A cysteine lies on a strand at the surface of a peroxiredoxin from Halomicrobium, beside helices studded with acidic side chains. This patch is our target site, and the binder is a nanobody. Every structure and outcome here is a computed prediction, untested at the bench.

The target sequence: MNKRRVGRNESIAFTLPDASVGGEECRSETLAREHERVLVVLLRSHYCPLSREIVQSLRDEYGAFASRSTAVVAVLPDTVERGAVWQRRYELPFSVLADPGESSDDDETASGSPSFGTFEPYARYLQSLPGGALFRTDGDELRLIETVGSDGRQSFPEVEALLSEIESHDRSETRQRAGPRADTYGHH

The starting nanobody: QVQLQESGGGLVQAGGSLRLSCAASGSISRIFAMGWYRQAPGKEREQVAGIYPGGATTYADSVKGRFTISRDNDTVYLQMNSLKPEDTAVYYCAAAVGPGPHGRPRQIYWGQGTQVTVSS

Computed backbone of the complex, before any changes:
């Protein structure tokens, strides 16, 4: 996997409507407390074939993420109503967050890609959509591990390869101090 | 609105095999994961195996290579081979309905449990 190593503790905080649960808020702090990792996937639009393929692949591989305490969160630069269509149409077992930016407003001449709100800096950093950002949790914070691209020369990484690399990174760095958080994530 | 009916438990000698079954009924179209958990006396309930849409499976480390989860229509099976006395527990079928907020299932349904006893 040829990925840019930012290796940085850049963090993100958000509160966004979750279309998968009727617009109820999804809070980054709650995700951080309840999971060891969060994969955020930034989608291009509801007309994008590659975005549709990626969410279906993540659906089909969801077990691998769930078994490793990793939340999957898709983010659409569109309304809650559009995100709900995505969730139902593809039968997604994970959240679809609505994060429209201002360029979705009344500009009839805007023919470019839709803008995100909260996630716009990550969309620009990726330079190609759809793409992803993988976060490690640290207390209430989500801290960036790496970004993943989907440009024409690389596919979205295989799930097992991505998770294996992340587990290897965790083992080499922090395992001695790890609390019992994985034991408390509910199968209950 | 989901009912889970387990069967197949019993007494078996170490090294033996058992197959557990769990039939799901009711509002089953919303189940995104099913699995098996177990609880030994004096211990907490632990996940043993899970199966997800698309056929992805998970296993606890203590059972990998010995147990196999599978699905046939509305029934989920746990094939348990090379059984050890430490596998003795009540085994529960579970079904997760979702999505719920923050990567959690909306609700988890449980079966009544079936006793597995492995004698040495």
């Amino acid at each position: 996997m040829n990925k840019r190593r930012v290796g940085r503790n850049e963090s993100i905080a958000f509160t966004l409507p979750d279309a998968s649960v009727g617009g109820e808020e999804c809070r980054s702090e709650t995700l951080a407390r309840e999971h060891e990792r969060v994969l955020v996937v930034l989608l291009r639009s509801h007309y994008c074939p590659l975005s549709r393929e990626i969410v279906q692949s993540l659906r089909d591989e969801y077990g691998a993420f769930a078994s490793r305490s990793t939340a999957v969160v898709a983010v659409l630069p569109d309304t809650v109503e559009r995100g709900a269509v995505w969730q139902r149409r593809y039968e997604l077992p994970f959240s679809v967050l609505a994060d429209p930016g201002e360029s979705s407003d009344d500009d009839e001449t805007a023919s470019g890609s839709p803008s995100f709100g909260t996630f716009e800096p990550y969309a620009r950093y990726l330079q190609s959509l759809p793409g992803g950002a993988l976060f490690r949790t640290d207390g209430d914070e989500l801290r960036l591990i790496e970004t993943v691209g989907s440009d024409g020369r690389q596919s979205f990484p295989e799930v097992e390869a991505l998770l294996s690399e992340i587990e290897s990174h965790d083992r080499s760095e922090t395992r001695q101090r790890a609390g019992p958080r994985a034991d408390t994530y509910g199968h209950h | 609105q989901v009912q889970l009916q387990e069967s197949g438990g019993g007494l078996v000698q170490a090294g033996g095999s058992l197959r557990l079954s769990c039939a799901a009924s009711g509002s089953i179209s919303r189940i995104f994961a099913m699995g098996w958990y177990r609880q030994a006396p004096g211990k907490e309930r632990e996940q043993v195996a899970g199966i997800y849409p698309g056929g992805a499976t998970t296993y606890a480390d203590s059972v990998k290579g010995r147990f196999t989860i599978s699905r046939d229509n509305d029934t989920v099976y746990l094939q348990m081979n090379s059984l050890k006395p430490e596998d003795t527990a009540v085994y529960y079928c579970a079904a997760a309905v979702g999505p719920g907020p923050h990567g959690r299932p909306r609700q988890i349904y449980w079966g009544q449990g079936t006793q597995v006893t492995v004698s040495s």

Numbering is sequential along each chain, with no antibody scheme. The nanobody's CDR3 loop lays His102 against that cysteine, the target's Cys26, while CDR1 and CDR2 sit near the target's Tyr62 and Gly63. Each trial swaps nanobody residues in the incumbent, the best design so far.

Do Pro101 to His and Arg104 to Ile give the target a stronger predicted partner? No, a far weaker one. Pro101 only grazes the target's Val21 and Glu24, but Arg104 forms a salt bridge with its Glu34, which isoleucine cannot do. The variant has no reliable pose, and either swap could be responsible.

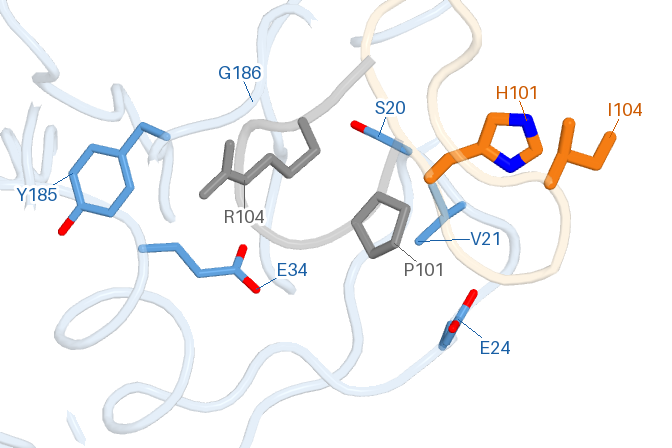
Pro101 to His and Arg104 to Ile on the earlier pose near the target's Val21, Glu24 and Glu34, with old side chains gray, new ones orange and target residues blue. Only one of the repeated predictions is pictured each time, with dashes for its possible hydrogen bonds; only those that persist from model to model count as bonds in the text.

Does predicted binding get worse or better with Gly103 to Pro? Much worse, most likely. The glycine brushes the target's His35 and Tyr62, and with proline the nanobody finds no settled position. Proline may forbid a backbone shape the loop needs.

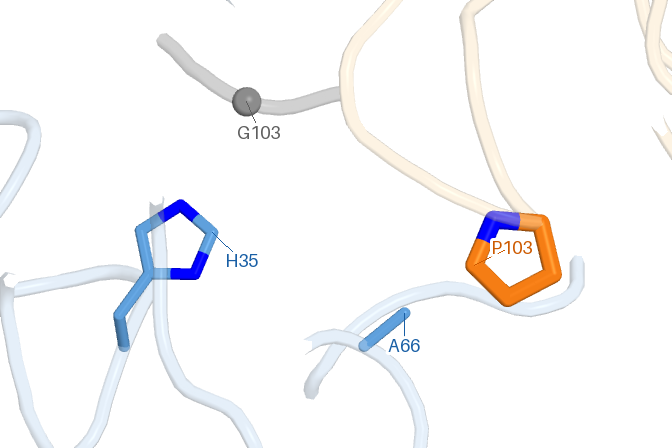
Gly103 to Pro on the earlier pose, beside the target's His35 and Ala66.

Does His102 to Leu gain or lose modelled affinity? It loses a great deal. The histidine rests against the target's Cys26, Arg27, Thr30 and Leu31 and hydrogen-bonds to the Arg27 backbone, while its own backbone bonds to the target's His35. Leucine yields no convincing complex, suggesting that this spot suits a flat, polar ring better than plain hydrophobic bulk.

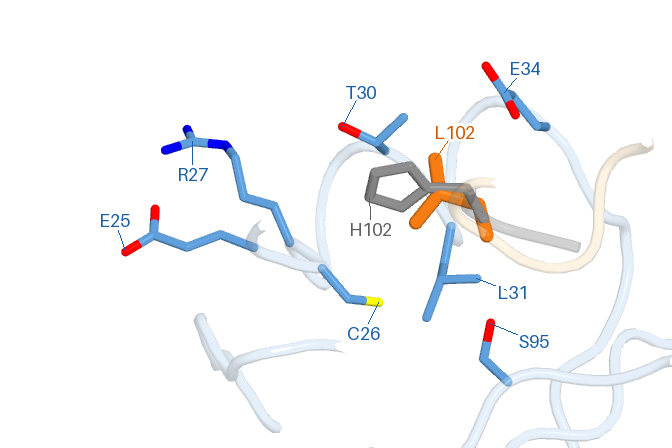
His102 to Leu among the target's Cys26, Arg27, Thr30 and Leu31.

How do Pro101 to Leu and Ile108 to Val affect the computed favourability of binding? It goes down sharply. Pro101 hardly meets the target and Ile108 makes no lasting contact, yet the pose becomes uncertain. The contacts don't explain this.

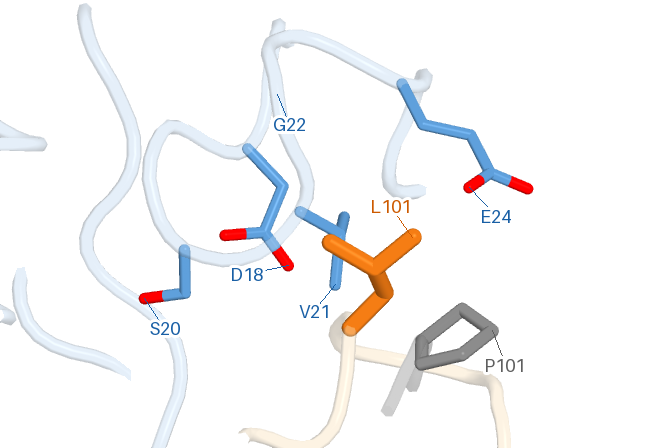
Pro101 to Leu on the earlier pose, near the target's Ser20, Val21 and Glu24.

Should we expect a stronger partner from Phe32 to Tyr with Arg104 to Thr? No, a much weaker one is predicted. Phe32 leans on the target's Tyr62 and Pro93, where an added hydroxyl might fit poorly, and threonine lacks the charge to pair with its Glu34. No dependable pose remains to tell these effects apart.

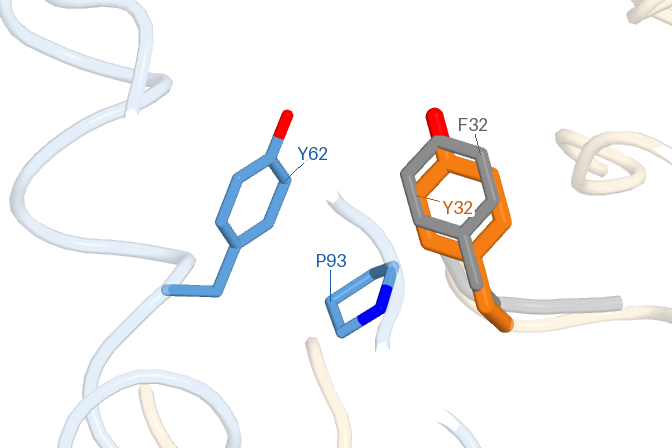
Phe32 to Tyr on the earlier pose, against the target's Tyr62 and Pro93.

Is binding modelled as worse or better with Pro101 to Ala and Gly103 to Leu? Far worse, most likely. Both original residues touch the target only lightly, and the variant cannot be placed with confidence. Replacing a proline and a glycine together may reshape the loop around His102.

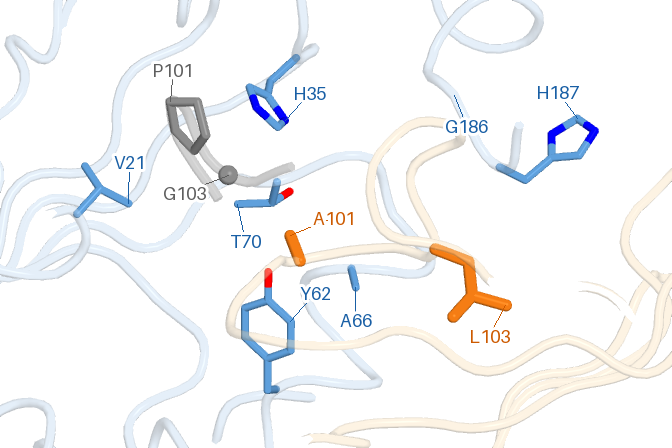
Pro101 to Ala and Gly103 to Leu on the earlier pose, near the target's Val21, His35 and Tyr62.

Do Tyr52 to Ser and Ala56 to Ser gain or lose predicted affinity? They gain a great deal, and this becomes the incumbent. The old CDR2 side chains rest on the target's Gly63, whereas both serines hydrogen-bond to its Glu61. The pose shifts: the backbones of Phe32 and the target's Gly63 now bond, the Gly103 backbone bonds to the target's Tyr62, and Ile108 meets its Tyr185. Small hydroxyl groups plausibly suit this acidic helix, though neither swap can claim the credit alone.

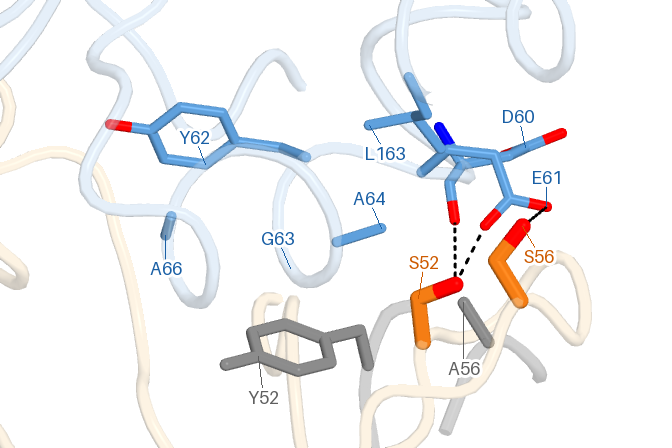
Tyr52 to Ser and Ala56 to Ser beside the target's Asp60, Glu61 and Gly63.

What happens to the computed favourability of binding with Ser56 to Lys and Gly98 to Trp? It falls steeply. Lysine might seem a natural match for the target's Glu61, but it replaces a serine already bonded there, while tryptophan adds bulk where glycine skims the target's Pro93. Either could explain the lack of a credible pose.

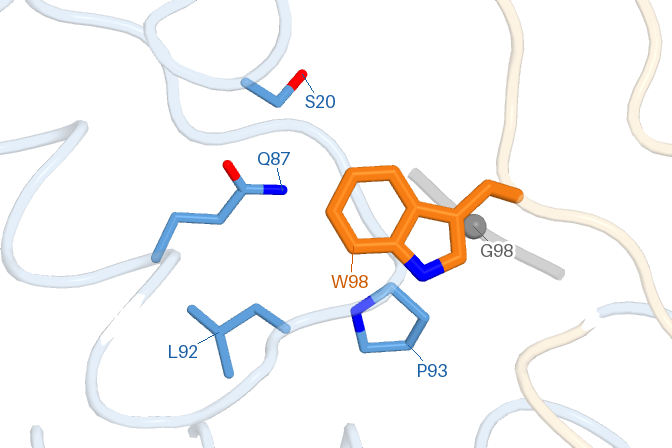
Gly98 to Trp near the target's Gln87, Leu92 and Pro93.

Do Gly55 to Phe and Pro105 to His make a stronger partner in the model? No, a far weaker one is expected. Gly55 just reaches the target's Glu61, and Pro105 has no regular contact. The variant has no clear docking position, perhaps because these residues shape their loops.

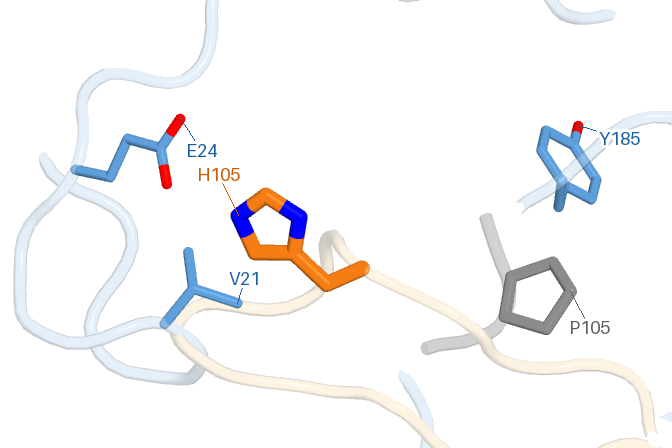
Pro105 to His on the earlier pose, with the target's Val21, Glu24 and Tyr185.

Does predicted binding get worse or better with Pro101 to Leu alone? Much worse, most likely. The proline merely grazes the target's Val21, yet replacing it is enough to leave the pose unresolved. Its ring probably braces CDR3, which would also fit the earlier paired swaps to histidine, leucine and alanine.

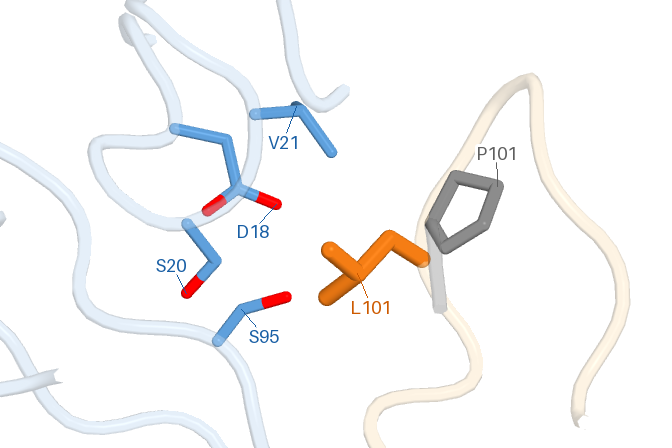
Pro101 to Leu near the target's Asp18, Ser20 and Val21.

Do Ile28 to Thr and Gln107 to Ser gain or lose modelled affinity? They gain, and both join the incumbent. Neither position holds a steady contact before or after, and Ile108 leaves the target's Tyr185. The contacts offer no reason for the improvement.

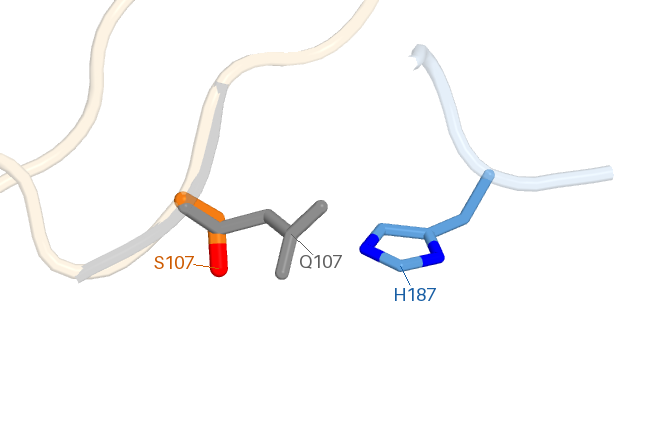
Gln107 to Ser near the target's His187.

How does Gly100 to Thr affect the predicted favourability of binding? It goes down heavily. Glycine lightly touches the target's Val21 and Ser95, and threonine gives no trustworthy pose. Between two prolines, a branched side chain may be hard to accommodate.

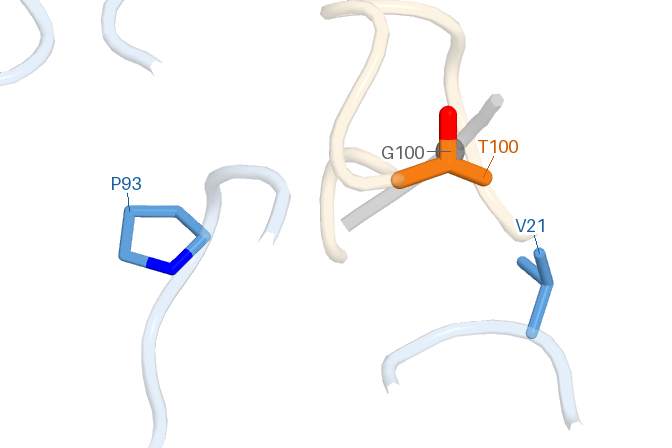
Gly100 to Thr near the target's Val21 and Pro93.

Does Pro53 to Ile give the target a stronger predicted partner? Yes, a stronger one, and it takes over as incumbent. Both residues sit against the target's Asp60, but isoleucine adds a backbone-to-backbone hydrogen bond with it. Proline has no amide hydrogen to donate, so freeing that group may explain the gain, even though Ser56 gives up a backbone bond to the target's Glu61.

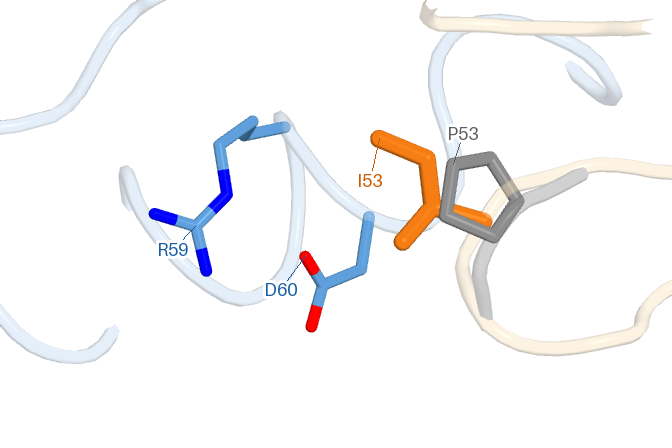
Pro53 to Ile beside the target's Arg59 and Asp60.

Is binding expected to get worse or better with Gly54 to Met? Far worse, most likely. The glycine's backbone bonds to that of the target's Asp60. With methionine the pose moves and this position loses touch with the target, suggesting that the close approach depends on glycine's small size or flexibility.

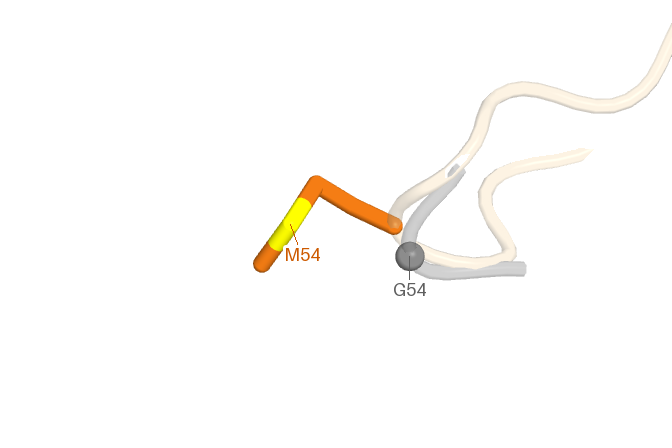
Gly54 to Met, with the old binder laid onto the new pose and no target residue close enough to draw.

Do Gly98 to Pro and Gly103 to Asp gain or lose computed affinity? They lose a lot. Gly98 skims the target's Pro93, and the Gly103 backbone bonds to its Tyr62. The variant has no believable pose. Aspartate, like proline and leucine before it, may restrict the backbone at 103, though the swap at 98 could matter too.

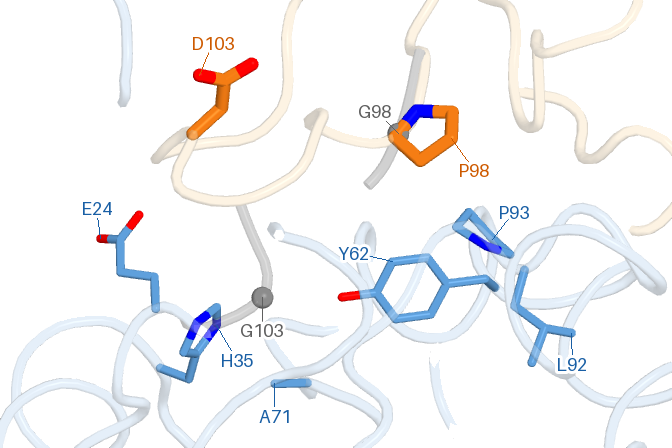
Gly98 to Pro and Gly103 to Asp on the earlier pose, near the target's His35, Tyr62 and Pro93.

How is the modelled favourability of binding affected by Pro99 to Arg and Arg104 to Tyr? It drops sharply. Pro99 nestles against the target's Ser20, Gln87, Pro93 and Phe94, and Arg104 pairs with its Glu34. Putting a long, charged chain in the first spot and removing the charge from the second leaves no firm pose, with the blame unassigned.

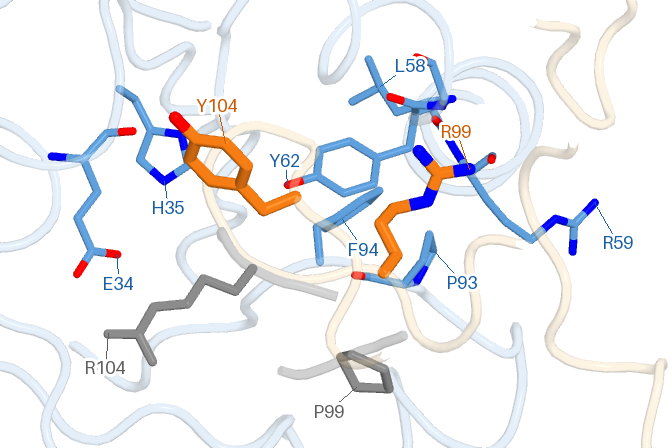
Pro99 to Arg and Arg104 to Tyr on the earlier pose, near the target's Glu34, Pro93 and Phe94.

Do Pro99 to Val and Ile108 to Asp make a stronger predicted partner? No, a much weaker one. The pose shifts, and valine keeps only a faint touch on the target's Pro93 out of the proline's broad contact. Position 108 stays clear of the target. Lost packing is a plausible cause, although the new charge may contribute.

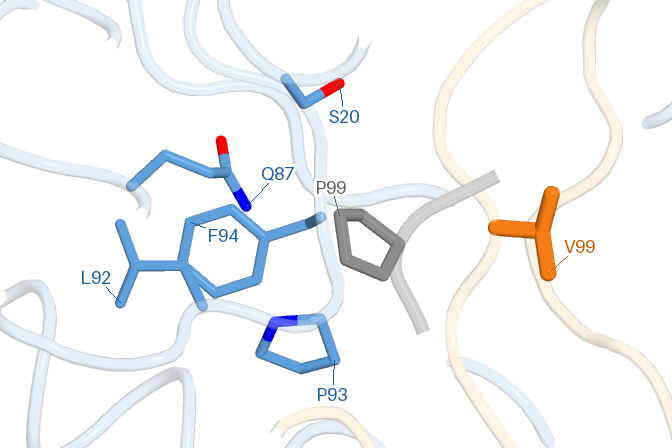
Pro99 to Val among the target's Ser20, Gln87, Pro93 and Phe94.

Does predicted binding get worse or better with Ser52 to Arg and His102 to Asn? Far worse, most likely. Ser52 fits against the target's Glu61 and Gly63, bonding to Glu61 and the Asp60 backbone, and arginine may be too large there. Asparagine is polar but lacks the ring that histidine lays by the target's Cys26. No assured pose emerges, and the two effects cannot be separated.

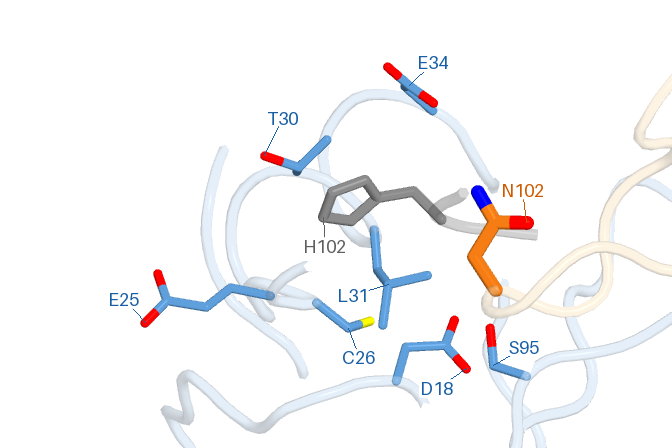
His102 to Asn on the earlier pose, among the target's Cys26, Thr30 and Leu31.

The best design overall carries Ile28 to Thr, Tyr52 to Ser, Pro53 to Ile, Ala56 to Ser and Gln107 to Ser. It is predicted to bind far better than the start, with a confidently modelled interface.

Its sequence: QVQLQESGGGLVQAGGSLRLSCAASGSTSRIFAMGWYRQAPGKEREQVAGISIGGSTTYADSVKGRFTISRDNDTVYLQMNSLKPEDTAVYYCAAAVGPGPHGRPRSIYWGQGTQVTVSS

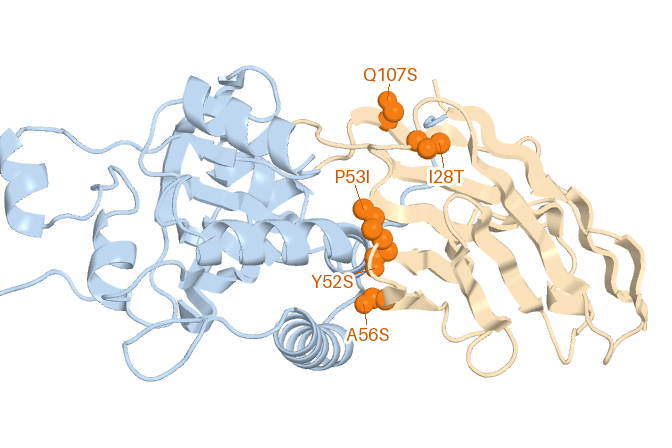
The whole final complex, with the target pale blue, the binder pale orange and side chains that differ from the start as orange spheres.

So what does this target want? At its Asp60 and Glu61, the predictions favor a close-fitting CDR2: small hydroxyl side chains at 52 and 56, a free backbone amide at 53 and glycine at 54. In CDR3 they favor Pro99 against the target's Pro93 and Phe94, the polar ring of His102 by its Cys26, and a positive charge at 104 for its Glu34, though swaps at 99 and 104 only ever come paired with others. The nanobody's Phe32, Thr58 and Trp110 complete the interface, resting respectively on the target's Tyr62 and Pro93, its Ser67, and its His187 and His188.

The predictions argue against bulk at 54, a purely hydrophobic side chain at 102, and replacing Gly100, Pro101 or Gly103. Those three make little contact, but they appear to give CDR3 the shape that fits this site.